Nanobody mutations at a helical surface of a Slackia CarD-like protein

The nanobody covers a mostly helical surface on the CarD-like/TRCF RNAP-interacting domain-containing protein from Slackia. One helix supplies most of this patch, mixing leucines with small polar and acidic residues, and the C-terminal region lies alongside. All structures and effects described here are computed predictions for the interface, not measurements.

Target sequence: MFHQFDKVVYANYGACTITETDAHVSFGGGSEKTYYVLSPSSKRGGTVYVPVDHEDLMTPVINRTEALSLIESIDLIATDDFNDANSKTVEEHFKSRLRQCDCATAICVLKTMRERITEQKRKKRLPSSMYTRLFDQANHRVLSELSAALEIEEDEVVQFIVAHNRDANA

Starting nanobody (VHH) sequence: QVQLVESGGGLVQAGGSLRLSCAASGSTSSILRMGWYRQAPGKERELVAAIAVYVNITYYADSVKGRFTISRDNAKNTVYLQMNSLKPEDTAVYYCAARSGSYGFRYWGQGTQVTVSS

Residues are numbered sequentially along each chain, not by an antibody scheme. Every mutation is in the binder, and each design is built on and compared with the best so far, the incumbent.

Y103P, in CDR3, is predicted to stabilize the complex. The tyrosine only grazes target D167, whereas the proline rests against target H164, and binder R99 settles more closely on target E72. Proline's compact ring and restricted backbone may hold the loop in a shape that suits this surface. This design becomes the incumbent.

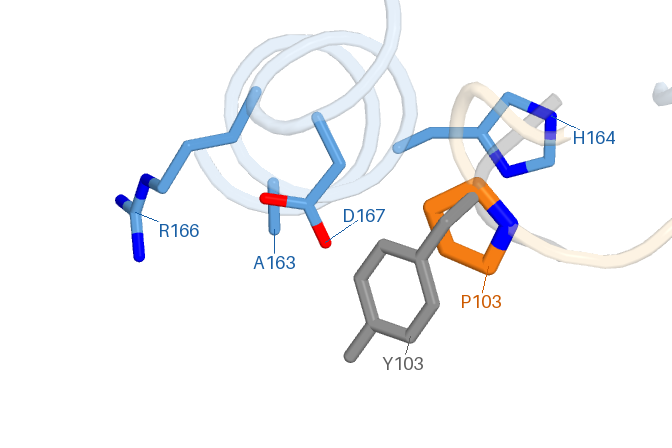
Y103P near target A163, H164, R166 and D167, with the old side chain gray, the new one orange and target residues blue. Only one of the repeated predictions is pictured each time, with dashes for its possible hydrogen bonds; some don't hold up in repeat predictions, and the text doesn't count them.

S30I, in CDR1, leaves predicted affinity about the same. Neither side chain has a lasting contact with the target, so the added hydrophobic bulk has no evident partner. Binder R99 loses its hydrogen bond to the target E72 backbone at no apparent cost. S30 stays.

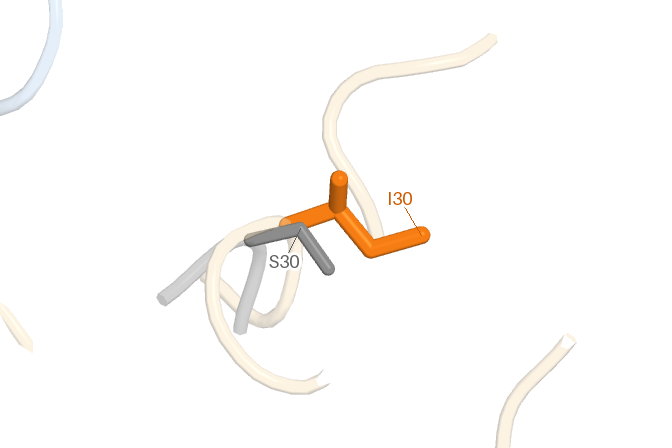
S30I, with no target residue close enough to be drawn.

R99Y, in CDR3, makes little difference to predicted binding. Tyrosine still lies against target E72 but gives up arginine's salt bridge and its hydrogen bond to that residue's backbone. Binder R33 gains packing against E72, which may compensate. The mutation is not kept.

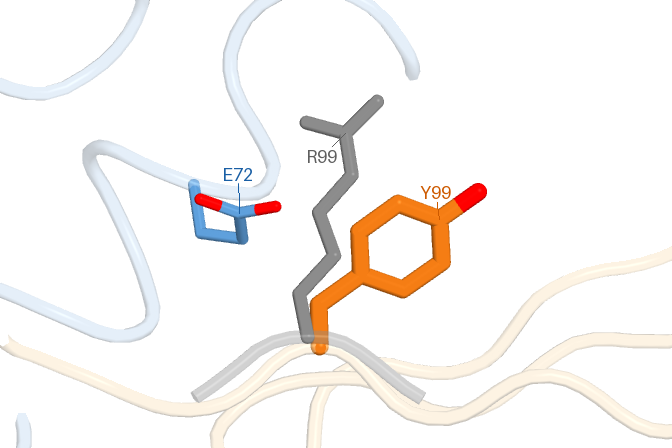
R99Y beside target E72.

L32Y, R33K and I57Q together make the nanobody far less likely to bind, by the model, and no reliable pose emerges. In the incumbent, L32 sits against target L68, S69 and E72, and R33 forms a salt bridge with target D75. In CDR2, I57 contacts target S73, L76, I77 and A104. A bulkier ring, a shorter cation and a polar group on a largely hydrophobic patch could each be disruptive, but their effects cannot be separated.

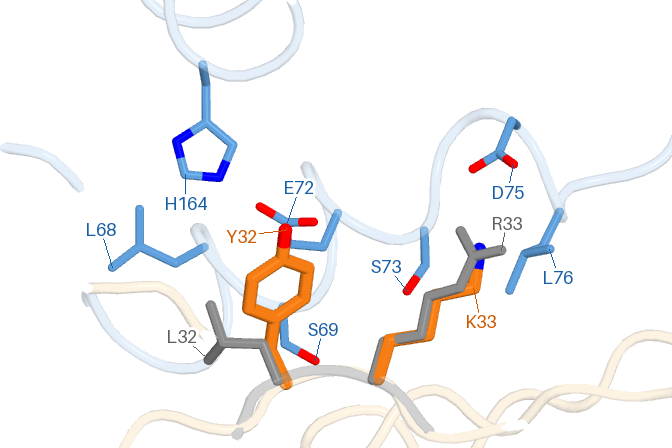
L32Y and R33K, laid onto the incumbent's pose, near target L68, S69, E72, S73, D75, L76 and H164.

A52S with P103L is expected to reduce affinity. Position 52 in CDR2 only skims target S69 and S73 with either side chain. Leucine at 103 loses proline's contact with target H164 and merely brushes A168. Binder I57 also loses its packing on target L76, and R99 its bond to the E72 backbone. Removing proline is a plausible cause, though not an isolated one, and the incumbent stands.

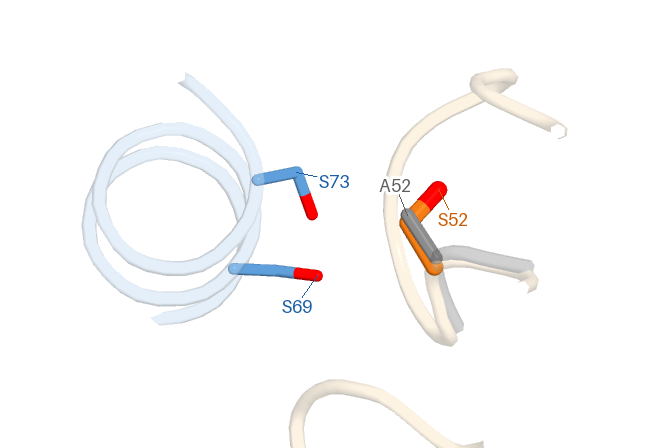
A52S near target S69 and S73.

R106K, in CDR3, has essentially no effect on predicted stability. Both cations make only marginal contact with target A168. Binder P103 gains contact with target D167 while R99 loses its bond to the E72 backbone, and R106 is retained.

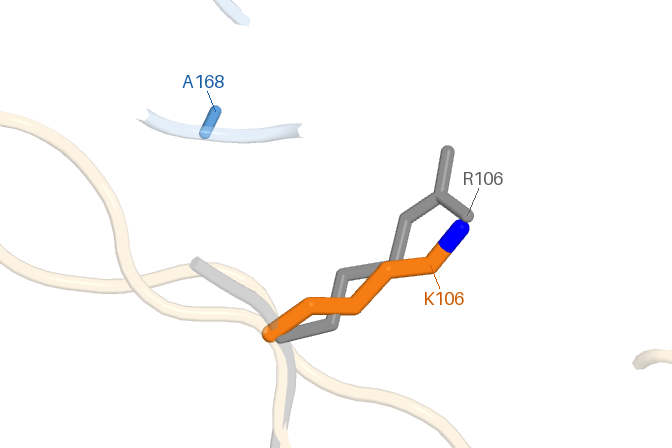
R106K near target A168.

The design carrying Y54M and S102N is predicted to bind more weakly. Methionine at 54, in CDR2, keeps tyrosine's contacts with target T65, E66 and S69, including the backbone hydrogen bond to S69. Position 102, in CDR3, stays clear of the target. The contacts do not explain the loss, although a flexible chain may cover the helix less well than a flat ring. Neither mutation is kept.

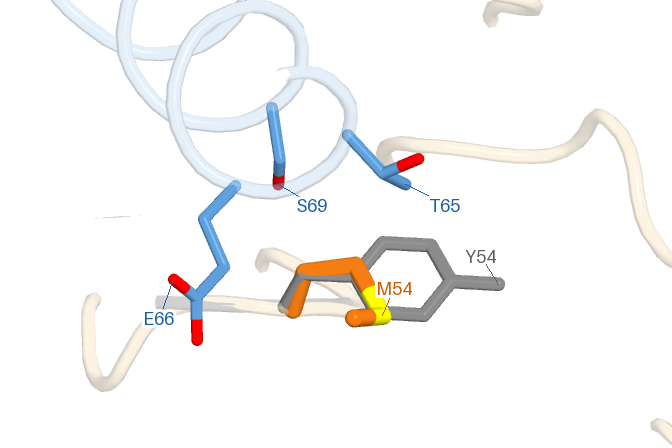
Y54M against target T65, E66 and S69.

Combining Y59V, R99K and P103M makes binding much less likely, by the model, which cannot place the nanobody with confidence. The mutations replace residues that contact target L76, E72 and H164, respectively. A short valine at 59 may fail to reach L76, and methionine lacks proline's backbone restraint, but no single mutation can be blamed.

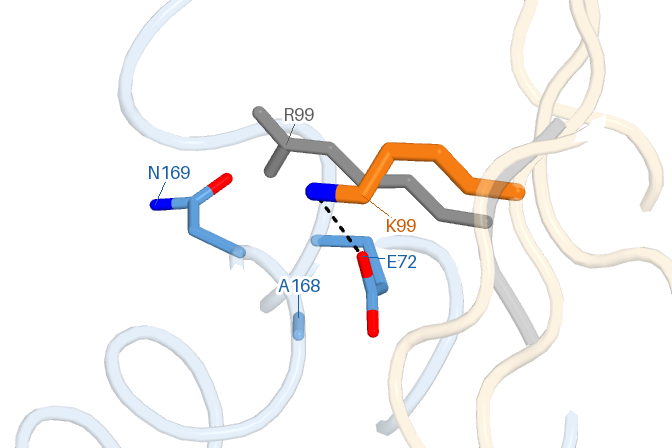
R99K near target E72, A168 and N169.

Y54R alone is predicted to destabilize the complex severely. Arginine keeps the contacts with target T65, E66 and S69 and the backbone hydrogen bond, yet forms no salt bridge with E66. Binder R99 loses its bond to the E72 backbone, but that also happens in neutral designs. The contacts leave the size of the effect unexplained; tyrosine's shape and neutrality probably suit this spot better than a flexible cation.

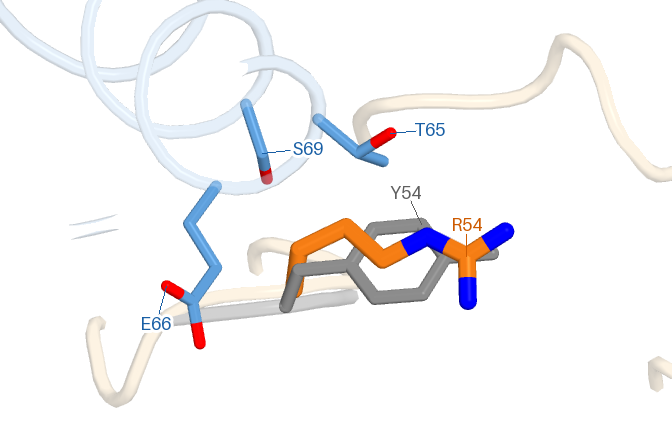
Y54R against target T65, E66 and S69.

With Y54F and P103R, affinity is expected to fall. Phenylalanine covers the same target residues as tyrosine, but the backbone hydrogen bond to S69 disappears. Arginine at 103 gives up target H164 for a glancing contact with D167, and binder R99 loses its packing against E72. Either mutation could be responsible, so this design does not show whether the tyrosine hydroxyl matters. The incumbent is unchanged.

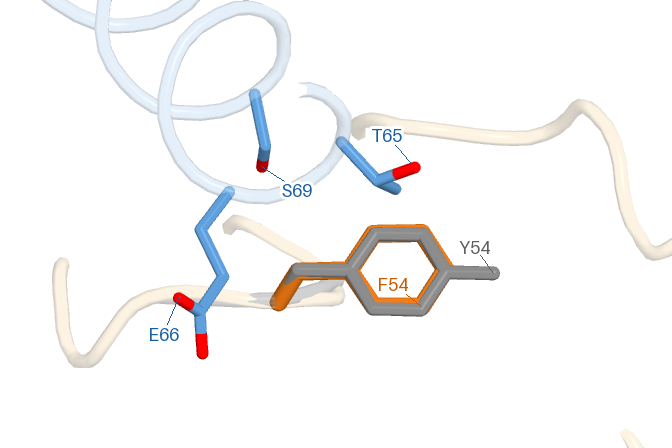
Y54F against target T65, E66 and S69.

L32Q, in CDR1, is predicted to weaken binding. Glutamine retains leucine's contacts with target L68, S69 and E72 and the backbone hydrogen bond to S69. Binder R33 gains packing on E72, while R99 loses its bond to that residue's backbone. The likely cost is a polar amide placed against the hydrophobic L68 with no new hydrogen bond to repay it. The mutation is dropped.

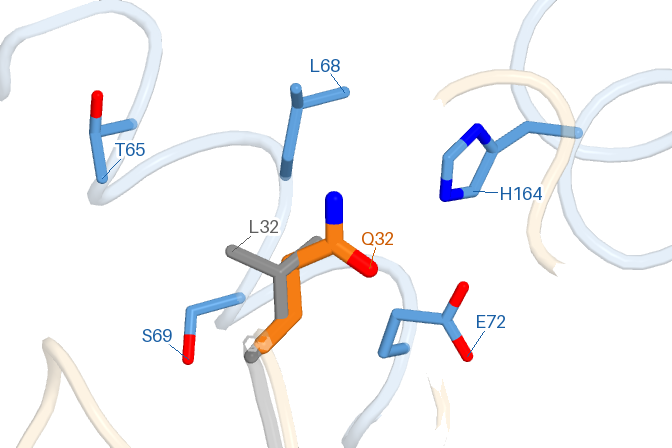
L32Q near target T65, L68, S69, E72 and H164.

V53L with R99K leaves predicted stability roughly level. Position 53, in CDR2, is only just in reach of target S69 with either residue. Lysine keeps the packing and salt bridge with target E72, losing only the hydrogen bond to its backbone. This tolerance suggests that R99K is not the main problem in the earlier design with Y59V and P103M. The incumbent stands.

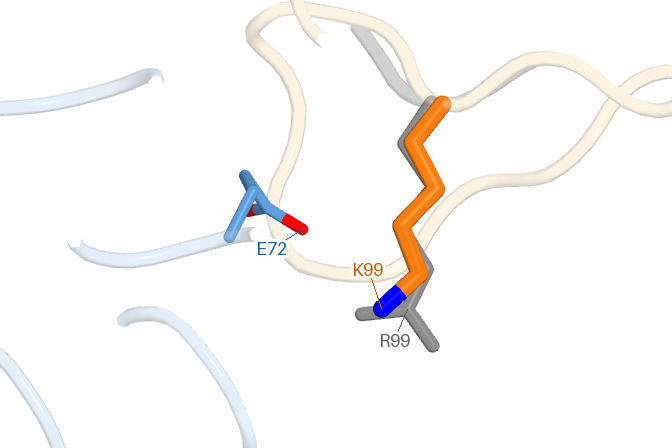
R99K beside target E72.

A50P with G104F sharply lowers the modelled likelihood of binding and yields no dependable pose. In the incumbent, A50 in CDR2 contacts target L76, and G104 in CDR3 lies at the fringe of target H164 and D167. Proline could distort the strand at 50, and phenylalanine could crowd the loop or forbid a conformation open to glycine. The two effects cannot be told apart, and both mutations are discarded.

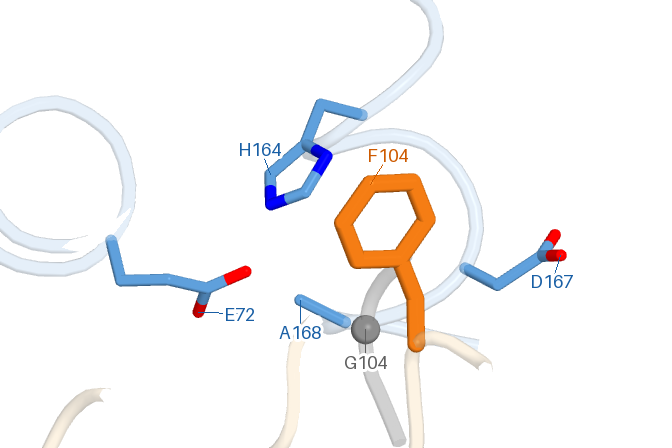
G104F, laid onto the incumbent's pose, near target E72, H164, D167 and A168.

T58I, R99H and F105L together are expected to enhance affinity. Histidine stays against target E72 and hydrogen bonds to it, replacing arginine's salt bridge and its bond to the backbone. Positions 58 in CDR2 and 105 in CDR3 have no persistent target contact before or after, so any contribution from them is probably indirect, perhaps through loop shape. No mutation can be credited alone, and all three pass into the new incumbent.

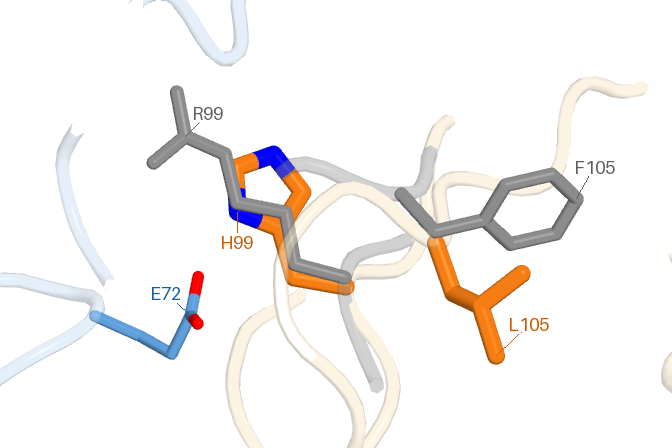
R99H and F105L near target E72.

V53L, now on its own, is about neutral for predicted affinity. In this incumbent the V53 backbone hydrogen bonds to target S69, whereas leucine makes only slight contact there. The larger side chain finds no new surface to cover, and this design is not adopted.

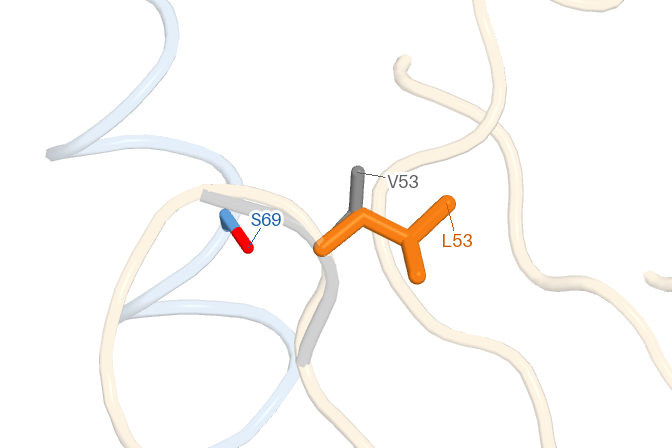
V53L near target S69.

The design pairing L32M with V53L is predicted to bind more tightly. Methionine keeps leucine's contacts with target L68, S69 and E72 and extends to T65, while the backbones of both 32 and 53 hydrogen bond to S69. Because V53L alone is neutral on the same background, the gain most likely comes from methionine, whose longer, flexible, nonpolar chain can follow the helix. Both mutations are carried forward.

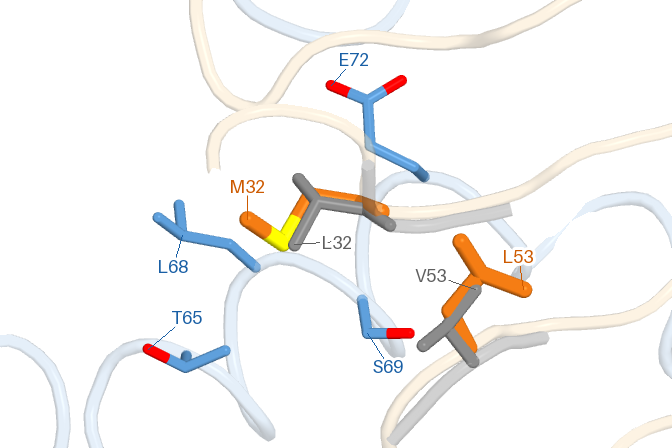
L32M and V53L near target T65, L68, S69 and E72.

M32W with Y54H is predicted to destabilize the complex greatly. Tryptophan keeps methionine's contacts and also reaches target H164, while histidine preserves those of tyrosine. Binder R106 gains a hydrogen bond to the target A168 backbone, but binder G101 loses its backbone bond to H164. The bulky indole may displace CDR3, or histidine may cover the helix poorly. Wider contact evidently need not mean a better fit, and the incumbent stays.

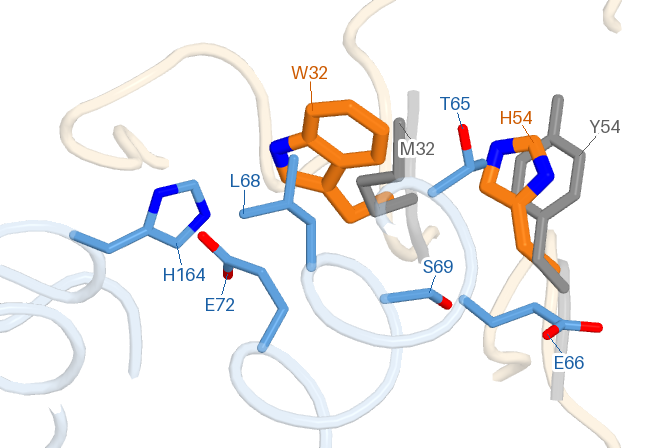
M32W and Y54H near target T65, E66, L68, S69, E72 and H164.

The best design overall carries L32M, V53L, T58I, R99H, Y103P and F105L. It is predicted to bind far more tightly than the starting nanobody, and its interface is modelled with confidence.

Final sequence: QVQLVESGGGLVQAGGSLRLSCAASGSTSSIMRMGWYRQAPGKERELVAAIALYVNIIYYADSVKGRFTISRDNAKNTVYLQMNSLKPEDTAVYYCAAHSGSPGLRYWGQGTQVTVSS

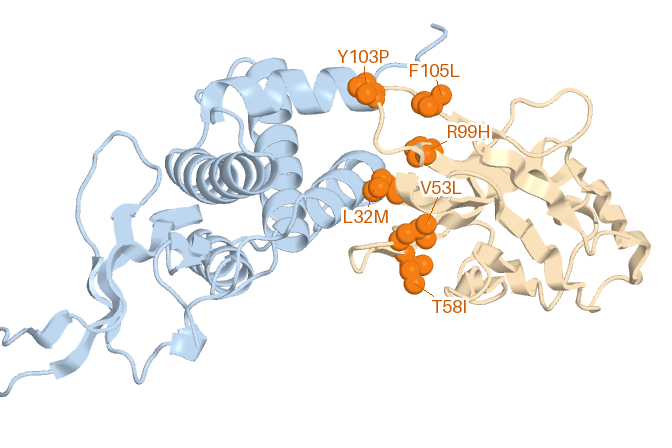
The whole final complex, with the target pale blue, the binder pale orange and side chains that differ from the start as orange spheres.

The predictions favor a binder that covers the target helix from T65 to L76 with well-fitted, largely nonpolar side chains. Binder position 32 does best with a flexible hydrophobic residue, methionine, against target T65 and L68. Position 54 favors tyrosine over T65, E66 and S69, and the backbones of 32, 53 and 54 hydrogen bond to S69. Binder A50, I57 and Y59 surround target L76, V55 covers L70, and R33 pairs with D75, although none of these is tested alone.

In CDR3, the model favors proline at 103 against target H164, which binder G101 also engages through its backbone. Position 99 accepts varied side chains that lie against target E72 and need not be charged; in the final design, binder R106 supplies the salt bridge to E72. The predictions argue against glutamine at 32 and arginine at 54. From combined mutations only, they also caution against large aromatics at 32 or 104, proline at 50, other replacements of Y54, and giving up P103.